# Tuning a nanobody against a Fido domain protein

The nanobody covers a largely helical face of a Fido domain-containing protein from the TACK group, where hydrophobic side chains lie among exposed glutamates, with a short strand and loop alongside.

Target: MRVHYLSYEILVNINREITSTYGLAYGILNERALESILETVKYKGSPLKSKKENLAEKAAYLLYELIAQHPFVDGNKRTALIATITFLELNGYQLEFEEKEAEELTIAIGRGKTSYPEVRRWIIGRLKTK

Starting nanobody: QVQLVETGGGLVQAGGSLRLSCVASGGTLGSMTVGWFRQAPGKERDFVAGIFPYVGITYYQDSVKGRFTISRDNAKNTVYLQMNSLKPEDTAVYYCKARDNKNIRRITFSMVWGRGTLVTVSS

Here is the predicted structure of the unmutated complex.
């Protein structure tokens, strides 16, 4: 089954939605980072892994890098989370978590206190079909 | 708790059009991301289209892009799926789903799927 990816336009518009929702400043600090993340996510995974495992690797890359590279003026953590949820939905998966868990994870990414493999494990443990 | 009801399904010939409605009660859709999903016989449930609440951006599965349009009417607490140029492969039960972008707790368990509405496209 083919993997469906976020476009640059959709990703930027998710940030517009988030900044509007929370009264945050809208802006893009690094367009190249956004483009690079969206292209690189396509190459995460392996043909030897299951669809679920590949989607978790791709989702973890998206979540981790959108926070770590801080490509938007504001709302990077929430944008990254919503973008990841949206990516998984496009591919038939729901991400199940509590708000405090997601807040702790996204803060840890931003502070450099977690790793890509830990983010991947966090996601794969919370993936549901439906 | 929010409850969702889908209407507007039916039998239509290929090339025809239908408009589906997703009406909410017990809560408001105006602050929620709403998505349409479909399940063909013997297939898994598949994403069709989504709409965000404030900026109102829309996003679509590639196979329906240009043919389907998702929209919302907050005064009627309703989200629509306008389906044009229908094909036999669009035959499925169509479901709507809503999620709150501000309060992301247990997204899959906090959502109510409606009963669905059957769309049958004949050749």
């Amino acid at each position: 089954m083919r993997v469906h990816y976020l476009s640059y336009e959709i990703l930027v518009n998710i940030n517009r939605e988030i900044t509007s929702t929370y009264g945050l400043a809208y802006g893009i600090l690094n367009e190249r980072a956004l483009e690079s993340i969206l292209e690189t996510v396509k190459y995460k995974g392996s043909p030897l892994k299951s669809k679920k495992e590949n989607l978790a690797e791709k989702a973890a890359y998206l979540l981790y890098e959108l926070i770590a590279q801080h490509p938007f003026v504001d709302g990077n953590k929430r944008t990254a989370l919503i973008a990841t949820i949206t990516f998984l939905e496009l591919n038939g998966y729901q991400l199940e978590f509590e708000e405090k868990e997601a807040e702790e994870l996204t803060i840890a990414i931003g502070r450099g206190k977690t790793s890509y493999p830990e983010v991947r494990r966090w996601i794969i443990g919370r993936l549901k079909t439906k | 708790q929010v409850q969702l009801v889908e209407t507007g399904g039916g039998l239509v010939q290929a090339g025809g059009s239908l408009r589906l409605s997703c009406v909410a009660s017990g809560g408001t859709l105006g602050s929620m991301t709403v998505g349409w999903f479909r399940q063909a016989p013997g297939k898994e449930r598949d994403f069709v289209a989504g709409i965000f609440p404030y900026v109102g951006i829309t996003y679509y599965q590639d196979s329906v892009k240009g043919r389907f349009t998702i929209s919302r009417d907050n005064a009627k607490n309703t989200v629509y799926l306008q389906m044009n140029s229908l094909k036999p492969e669009d035959t499925a039960v169509y479901y709507c789903k809503a999620r709150d972008n501000k309060n992301i707790r247990r997204i899959t368990f906090s959502m109510v799927w409606g009963r669905g509405t059957l769309v049958t496209v004949s050749s």

All structures and binding effects here are computed, not measured. Numbering is sequential along each chain, not an antibody scheme. Mutated residues are the nanobody's, and the partners they touch are the target's. Each variant is compared with the parent, the best design so far.

## 1. Y59D and T108S

In CDR2, Y59 rests on target T86 and L90, while CDR3's T108 grazes E96. The variant is predicted to bind far worse, with no reliable pose. Aspartate probably sacrifices ring packing and puts negative charge near target E89.

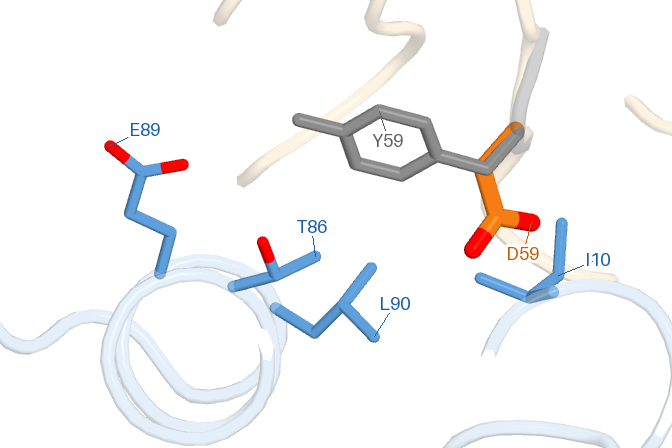
Y59D on the parent's pose near target T86, E89 and L90, with old side chains gray, new ones orange and target residues blue. Each close-up shows one of several predicted models, with close polar atoms joined by dashes; a bond that most other predictions lack is treated as absent in the text.

## 2. P53H and N103K

P53 (CDR2) lies against target E17, and N103 (CDR3) skims E99. This is a large predicted loss, leaving the placement uncertain. Proline may be needed to shape CDR2.

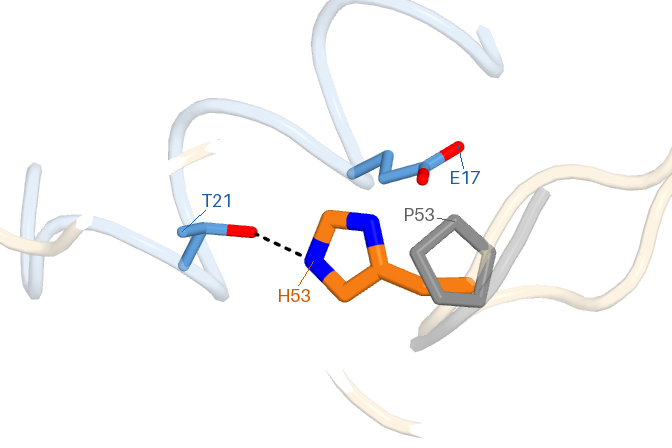
P53H beside target E17 and T21.

## 3. N101F and I107N

Within CDR3, N101 contacts target I82, and I107 brushes L95 and F97. The pair ranks far worse and yields no dependable complex. Crowding at 101 or lost hydrophobicity at 107 could be responsible.

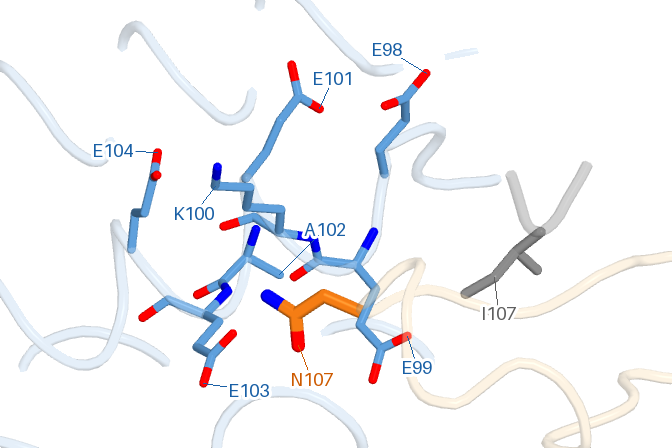
I107N on the parent's pose near target E98 through E104.

## 4. R99L and R106S

CDR3's R99 packs against target I85 and salt-bridges E89, while R106 pairs backbones with F97. The modelled interaction gets much weaker, without a convincing pose. Leucine cannot form that salt bridge, a plausible cause.

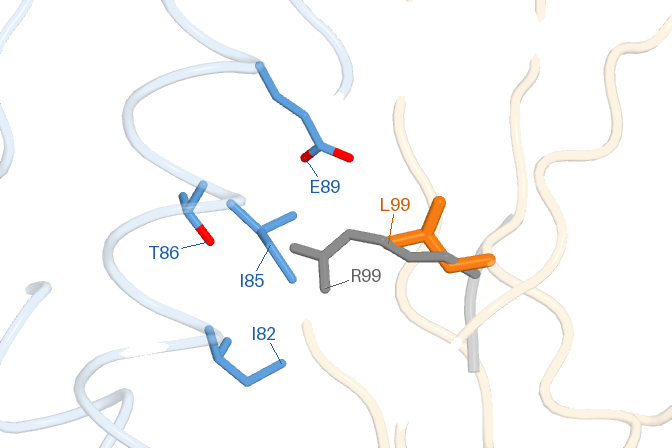
R99L on the parent's pose near target I85 and E89.

## 5. F52K and Y54F

In CDR2, F52 sits on target I14, E17 and I82. Y54 touches E17 and T21, its backbone hydrogen-bonding to E17. Predicted binding is far worse, and no pose is trustworthy. Lysine likely suits the two isoleucines poorly.

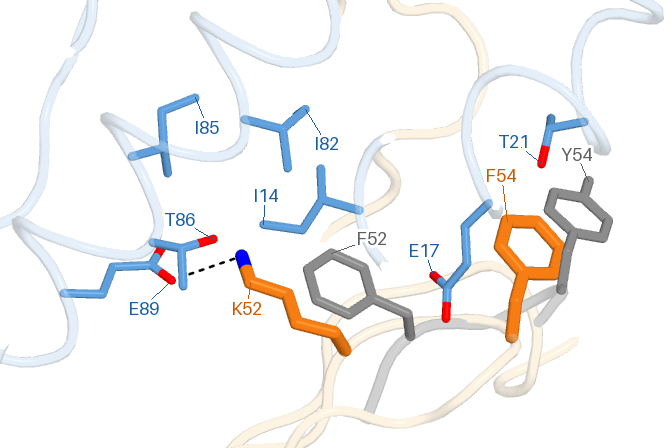
F52K and Y54F around target I14, E17, T21 and I82.

## 6. G56R and N101S

G56 (CDR2) is just within reach of target E17, and N101 leans on I82. The mutations are predicted to impair binding severely, leaving the complex unresolved. The turn may need glycine's flexibility, though N101S could also contribute.

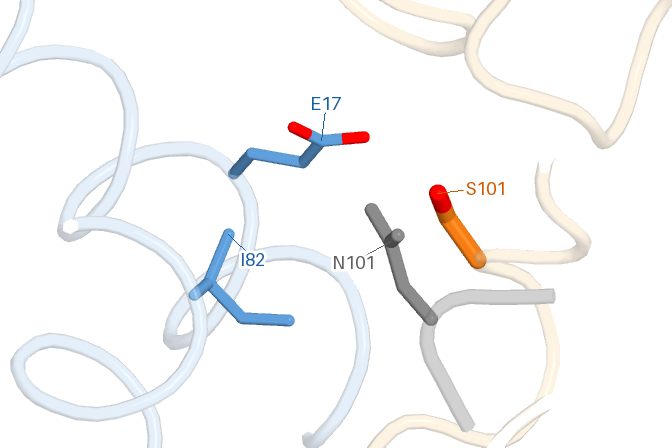
N101S near target E17 and I82.

## 7. Y54R and N103R

Y54 covers target E17 and T21, whereas N103 hardly meets E99. The variant is predicted to bind better and becomes the parent.

R54 retains those contacts and adds packing and a hydrogen bond to target S20. R103 stays marginal, and nanobody I104 picks up L81. The S20 bond and extra positive charge near glutamates may both help.

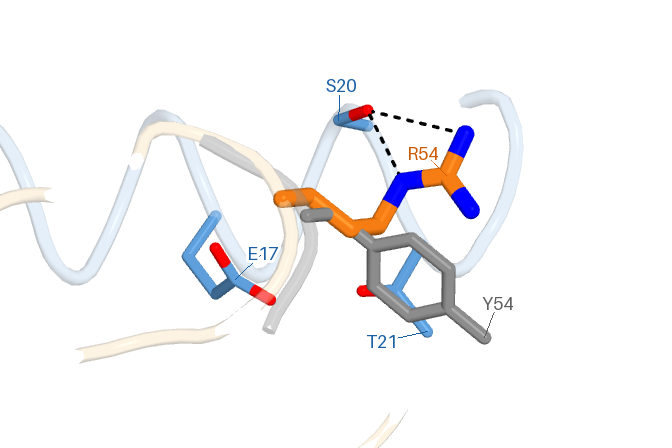
Y54R with target E17, S20 and T21.

## 8. V55L and T108S

CDR2's V55 touches target R16 and E17, with a backbone bond to E17. T108 has no persistent partner. The result is a predicted gain, and both mutations carry forward.

L55 additionally reaches target S20, while S108 stays free. Leucine's reach is the likelier benefit, although nanobody P53 and R54 lose packing on E17, and I104 on I82.

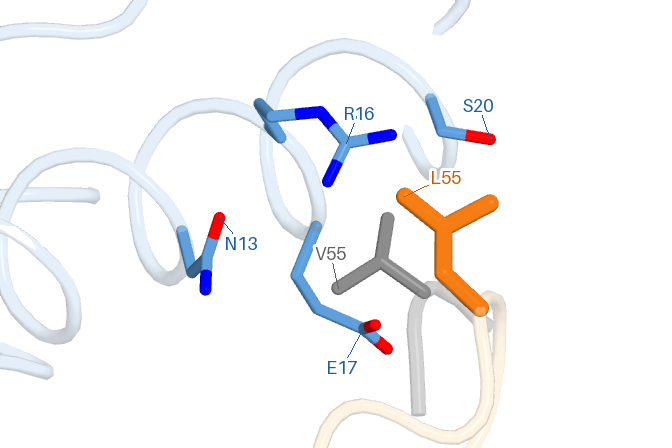
V55L with target R16, E17 and S20.

## 9. Y59F and K97Q

Y59 now lies on target I10 and T86 and hydrogen-bonds to E89. CDR3's K97 bonds to Q94. This combination ranks far worse.

F59 keeps the packing but lacks the bonding hydroxyl, and Q97 only grazes target E89 and Q94. Losing both polar anchors probably explains it.

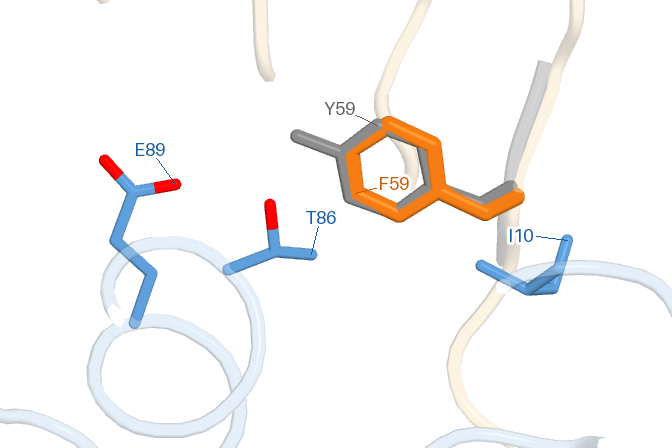
Y59F with target I10, T86 and E89.

## 10. I57H and K97T

I57 (CDR2) rests on target N13, and K97 bonds to Q94. The modelled interaction gets weaker.

H57 adds target R16 packing and hydrogen bonds to E17, but T97 holds no lasting contact. Nanobody F52 also leaves I82, and I104 leaves L81. The new bonds apparently cannot cover these losses.

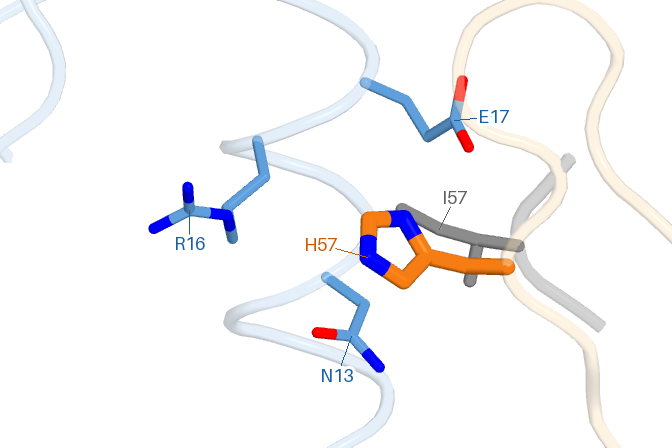
I57H with target N13, R16 and E17.

## 11. R99K and R106T

R99 engages target I85, T86 and E89, while R106 lies against Q94. A large predicted loss follows.

T106 gains hydrogen bonds to target Q94, L95 and F97, but K99 scarcely reaches I85 or E89. Nanobody F37 and Y59 lose E89 too. Charge alone seems insufficient without arginine's reach and branched tip.

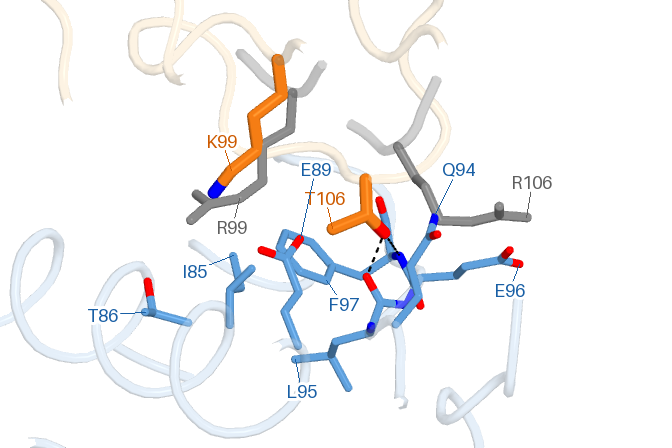
R99K and R106T near target I85, E89, Q94 and F97.

## 12. I104P and R105G

In CDR3, I104 touches target L81 and F97, and R105 skims E99. The pair is predicted to improve binding and joins the parent.

P104 nestles against target I82, I85 and F97. G105's backbone bonds to F97's backbone and to E99, and nanobody K102 gains Y22 packing. Rigid proline beside flexible glycine plausibly lets the loop lie closer.

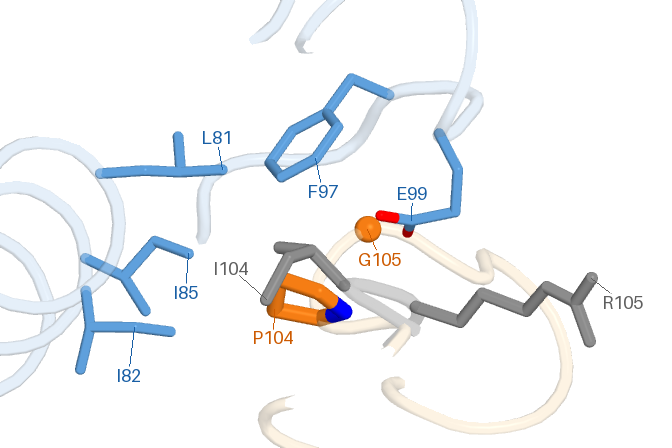
I104P and R105G near target I82, I85, F97 and E99.

## 13. Y59F and R99S

Both Y59 and R99 bond to target E89, while resting on T86 and I85 respectively. The variant is predicted to bind far worse.

F59 packs against target I10 and T86, but S99 has no stable partner, and several other contacts lapse. Releasing E89 from both sides is the probable cause.

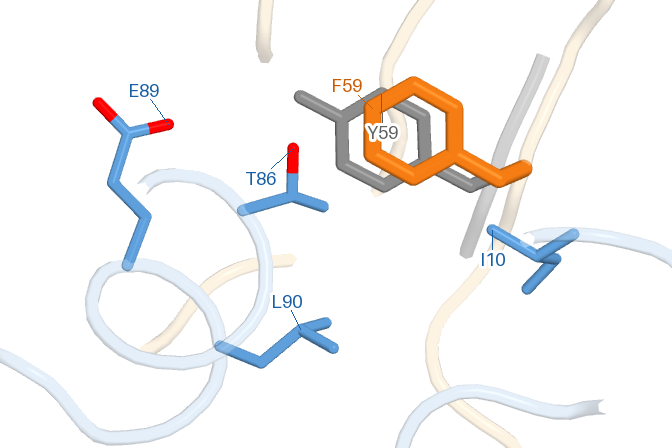
Y59F with target I10, T86, E89 and L90.

## 14. L55F and R103E

L55 spans target R16, E17 and S20, and R103 now rests on E99. This variant ranks worse.

Both replacements keep the same partners, so contacts do not explain the drop. Repulsion between nanobody E103 and target E99 is a reasonable guess.

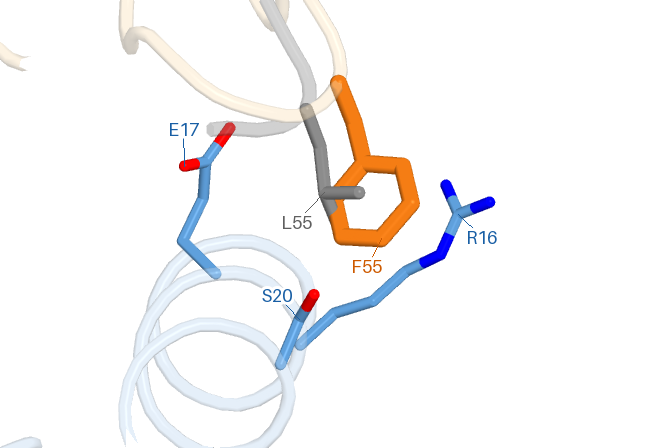
L55F with target R16, E17 and S20.

## 15. T58L and P104L

T58 (CDR2) brushes target I10, while P104 sits on I82, I85 and F97. The modelled interaction weakens sharply.

L58 remains peripheral. L104 adds target L81, but nanobody G105 loses both hydrogen bonds and R103 leaves E99. Leucine probably disturbs the backbone arrangement that proline supports.

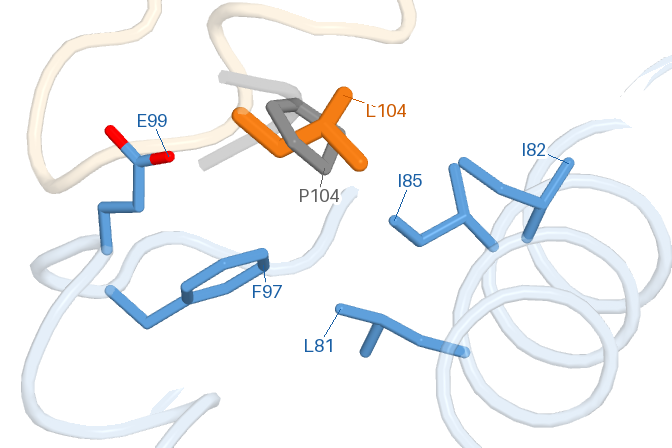
P104L with target L81, I82, I85 and F97.

## 16. R99L and P104G

R99 holds target I85 and E89, and P104 covers I82, I85 and F97. Together the mutations rank far worse.

L99 touches both partners without a salt bridge, and G104 makes no sustained contact. Nanobody Y59 also loses its E89 bond. Missing charge pairing and hydrophobic cover likely both matter.

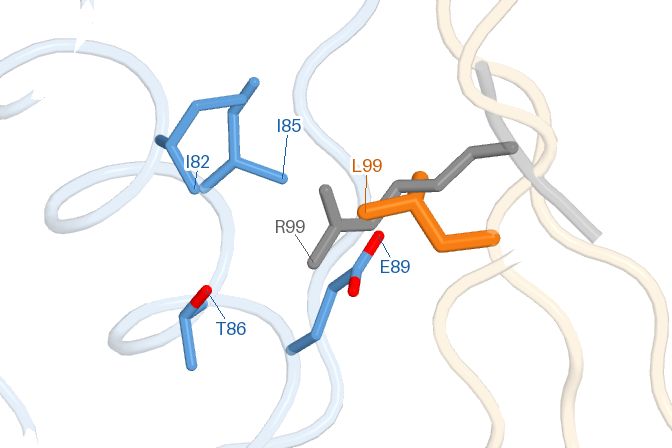
R99L with target I85 and E89.

## 17. P104I and G105W

P104 occupies the hydrophobic patch, with G105 bonded to target F97 and E99. Predicted binding is about unchanged, and the parent stays.

I104 shifts to target R78, L81 and I82. W105 gives up the backbone bonds but spreads over R78, L81, A102, E103 and T106. Broad packing seems to offset the lost bonds.

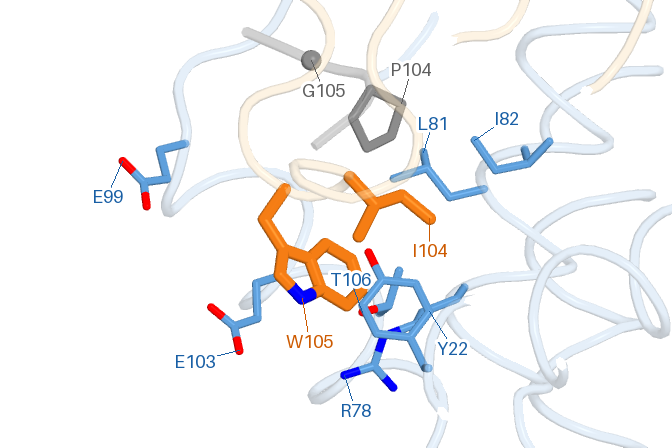
P104I and G105W near target R78, L81 and I82, with the parent laid onto the new pose.

## 18. F52Y and G56V

F52 contacts target I14, E17 and I82, and G56 grazes E17. The predicted loss is large.

Y52 keeps its packing and adds a hydrogen bond to target T86. V56 finds no steady partner, and nanobody L55 leaves S20. Contacts explain little here, but valine may strain the turn.

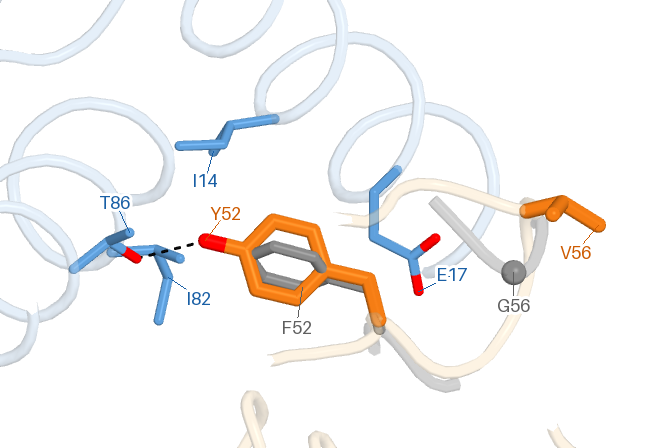
F52Y and G56V near target I14, E17, I82 and T86.

## The resulting design

The best design is variant 12, carrying Y54R, V55L, N103R, I104P, R105G and T108S. It is predicted to bind far better than the start, with a confidently modelled interface.

Final nanobody: QVQLVETGGGLVQAGGSLRLSCVASGGTLGSMTVGWFRQAPGKERDFVAGIFPRLGITYYQDSVKGRFTISRDNAKNTVYLQMNSLKPEDTAVYYCKARDNKRPGRISFSMVWGRGTLVTVSS

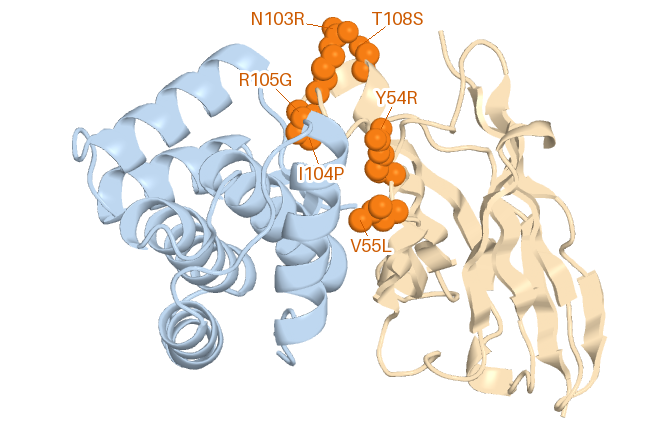
The final complex, with the target pale blue, the nanobody pale orange and changed side chains as orange spheres.

## What this target wants

Because mutations came in pairs, individual preferences are inferences. Around target E89 and Q94, the predictions favor a polar network of nanobody Y59, R99 and K97. Even conservative swaps there accompany large predicted losses.

On the helix bearing target E17 and S20, they favor arginine at nanobody position 54 and leucine at 55, with P53 and G56 preserved and F52 bridging target I14 and I82.

The patch of target I82, I85 and F97 favors hydrophobic cover from nanobody position 104. Proline followed by glycine allows backbone hydrogen bonds, while isoleucine followed by tryptophan ranks similarly through packing.

The predictions argue against acidic residues near target E89 or E99, charge on the hydrophobic patch, and trading established anchors for extra contacts elsewhere.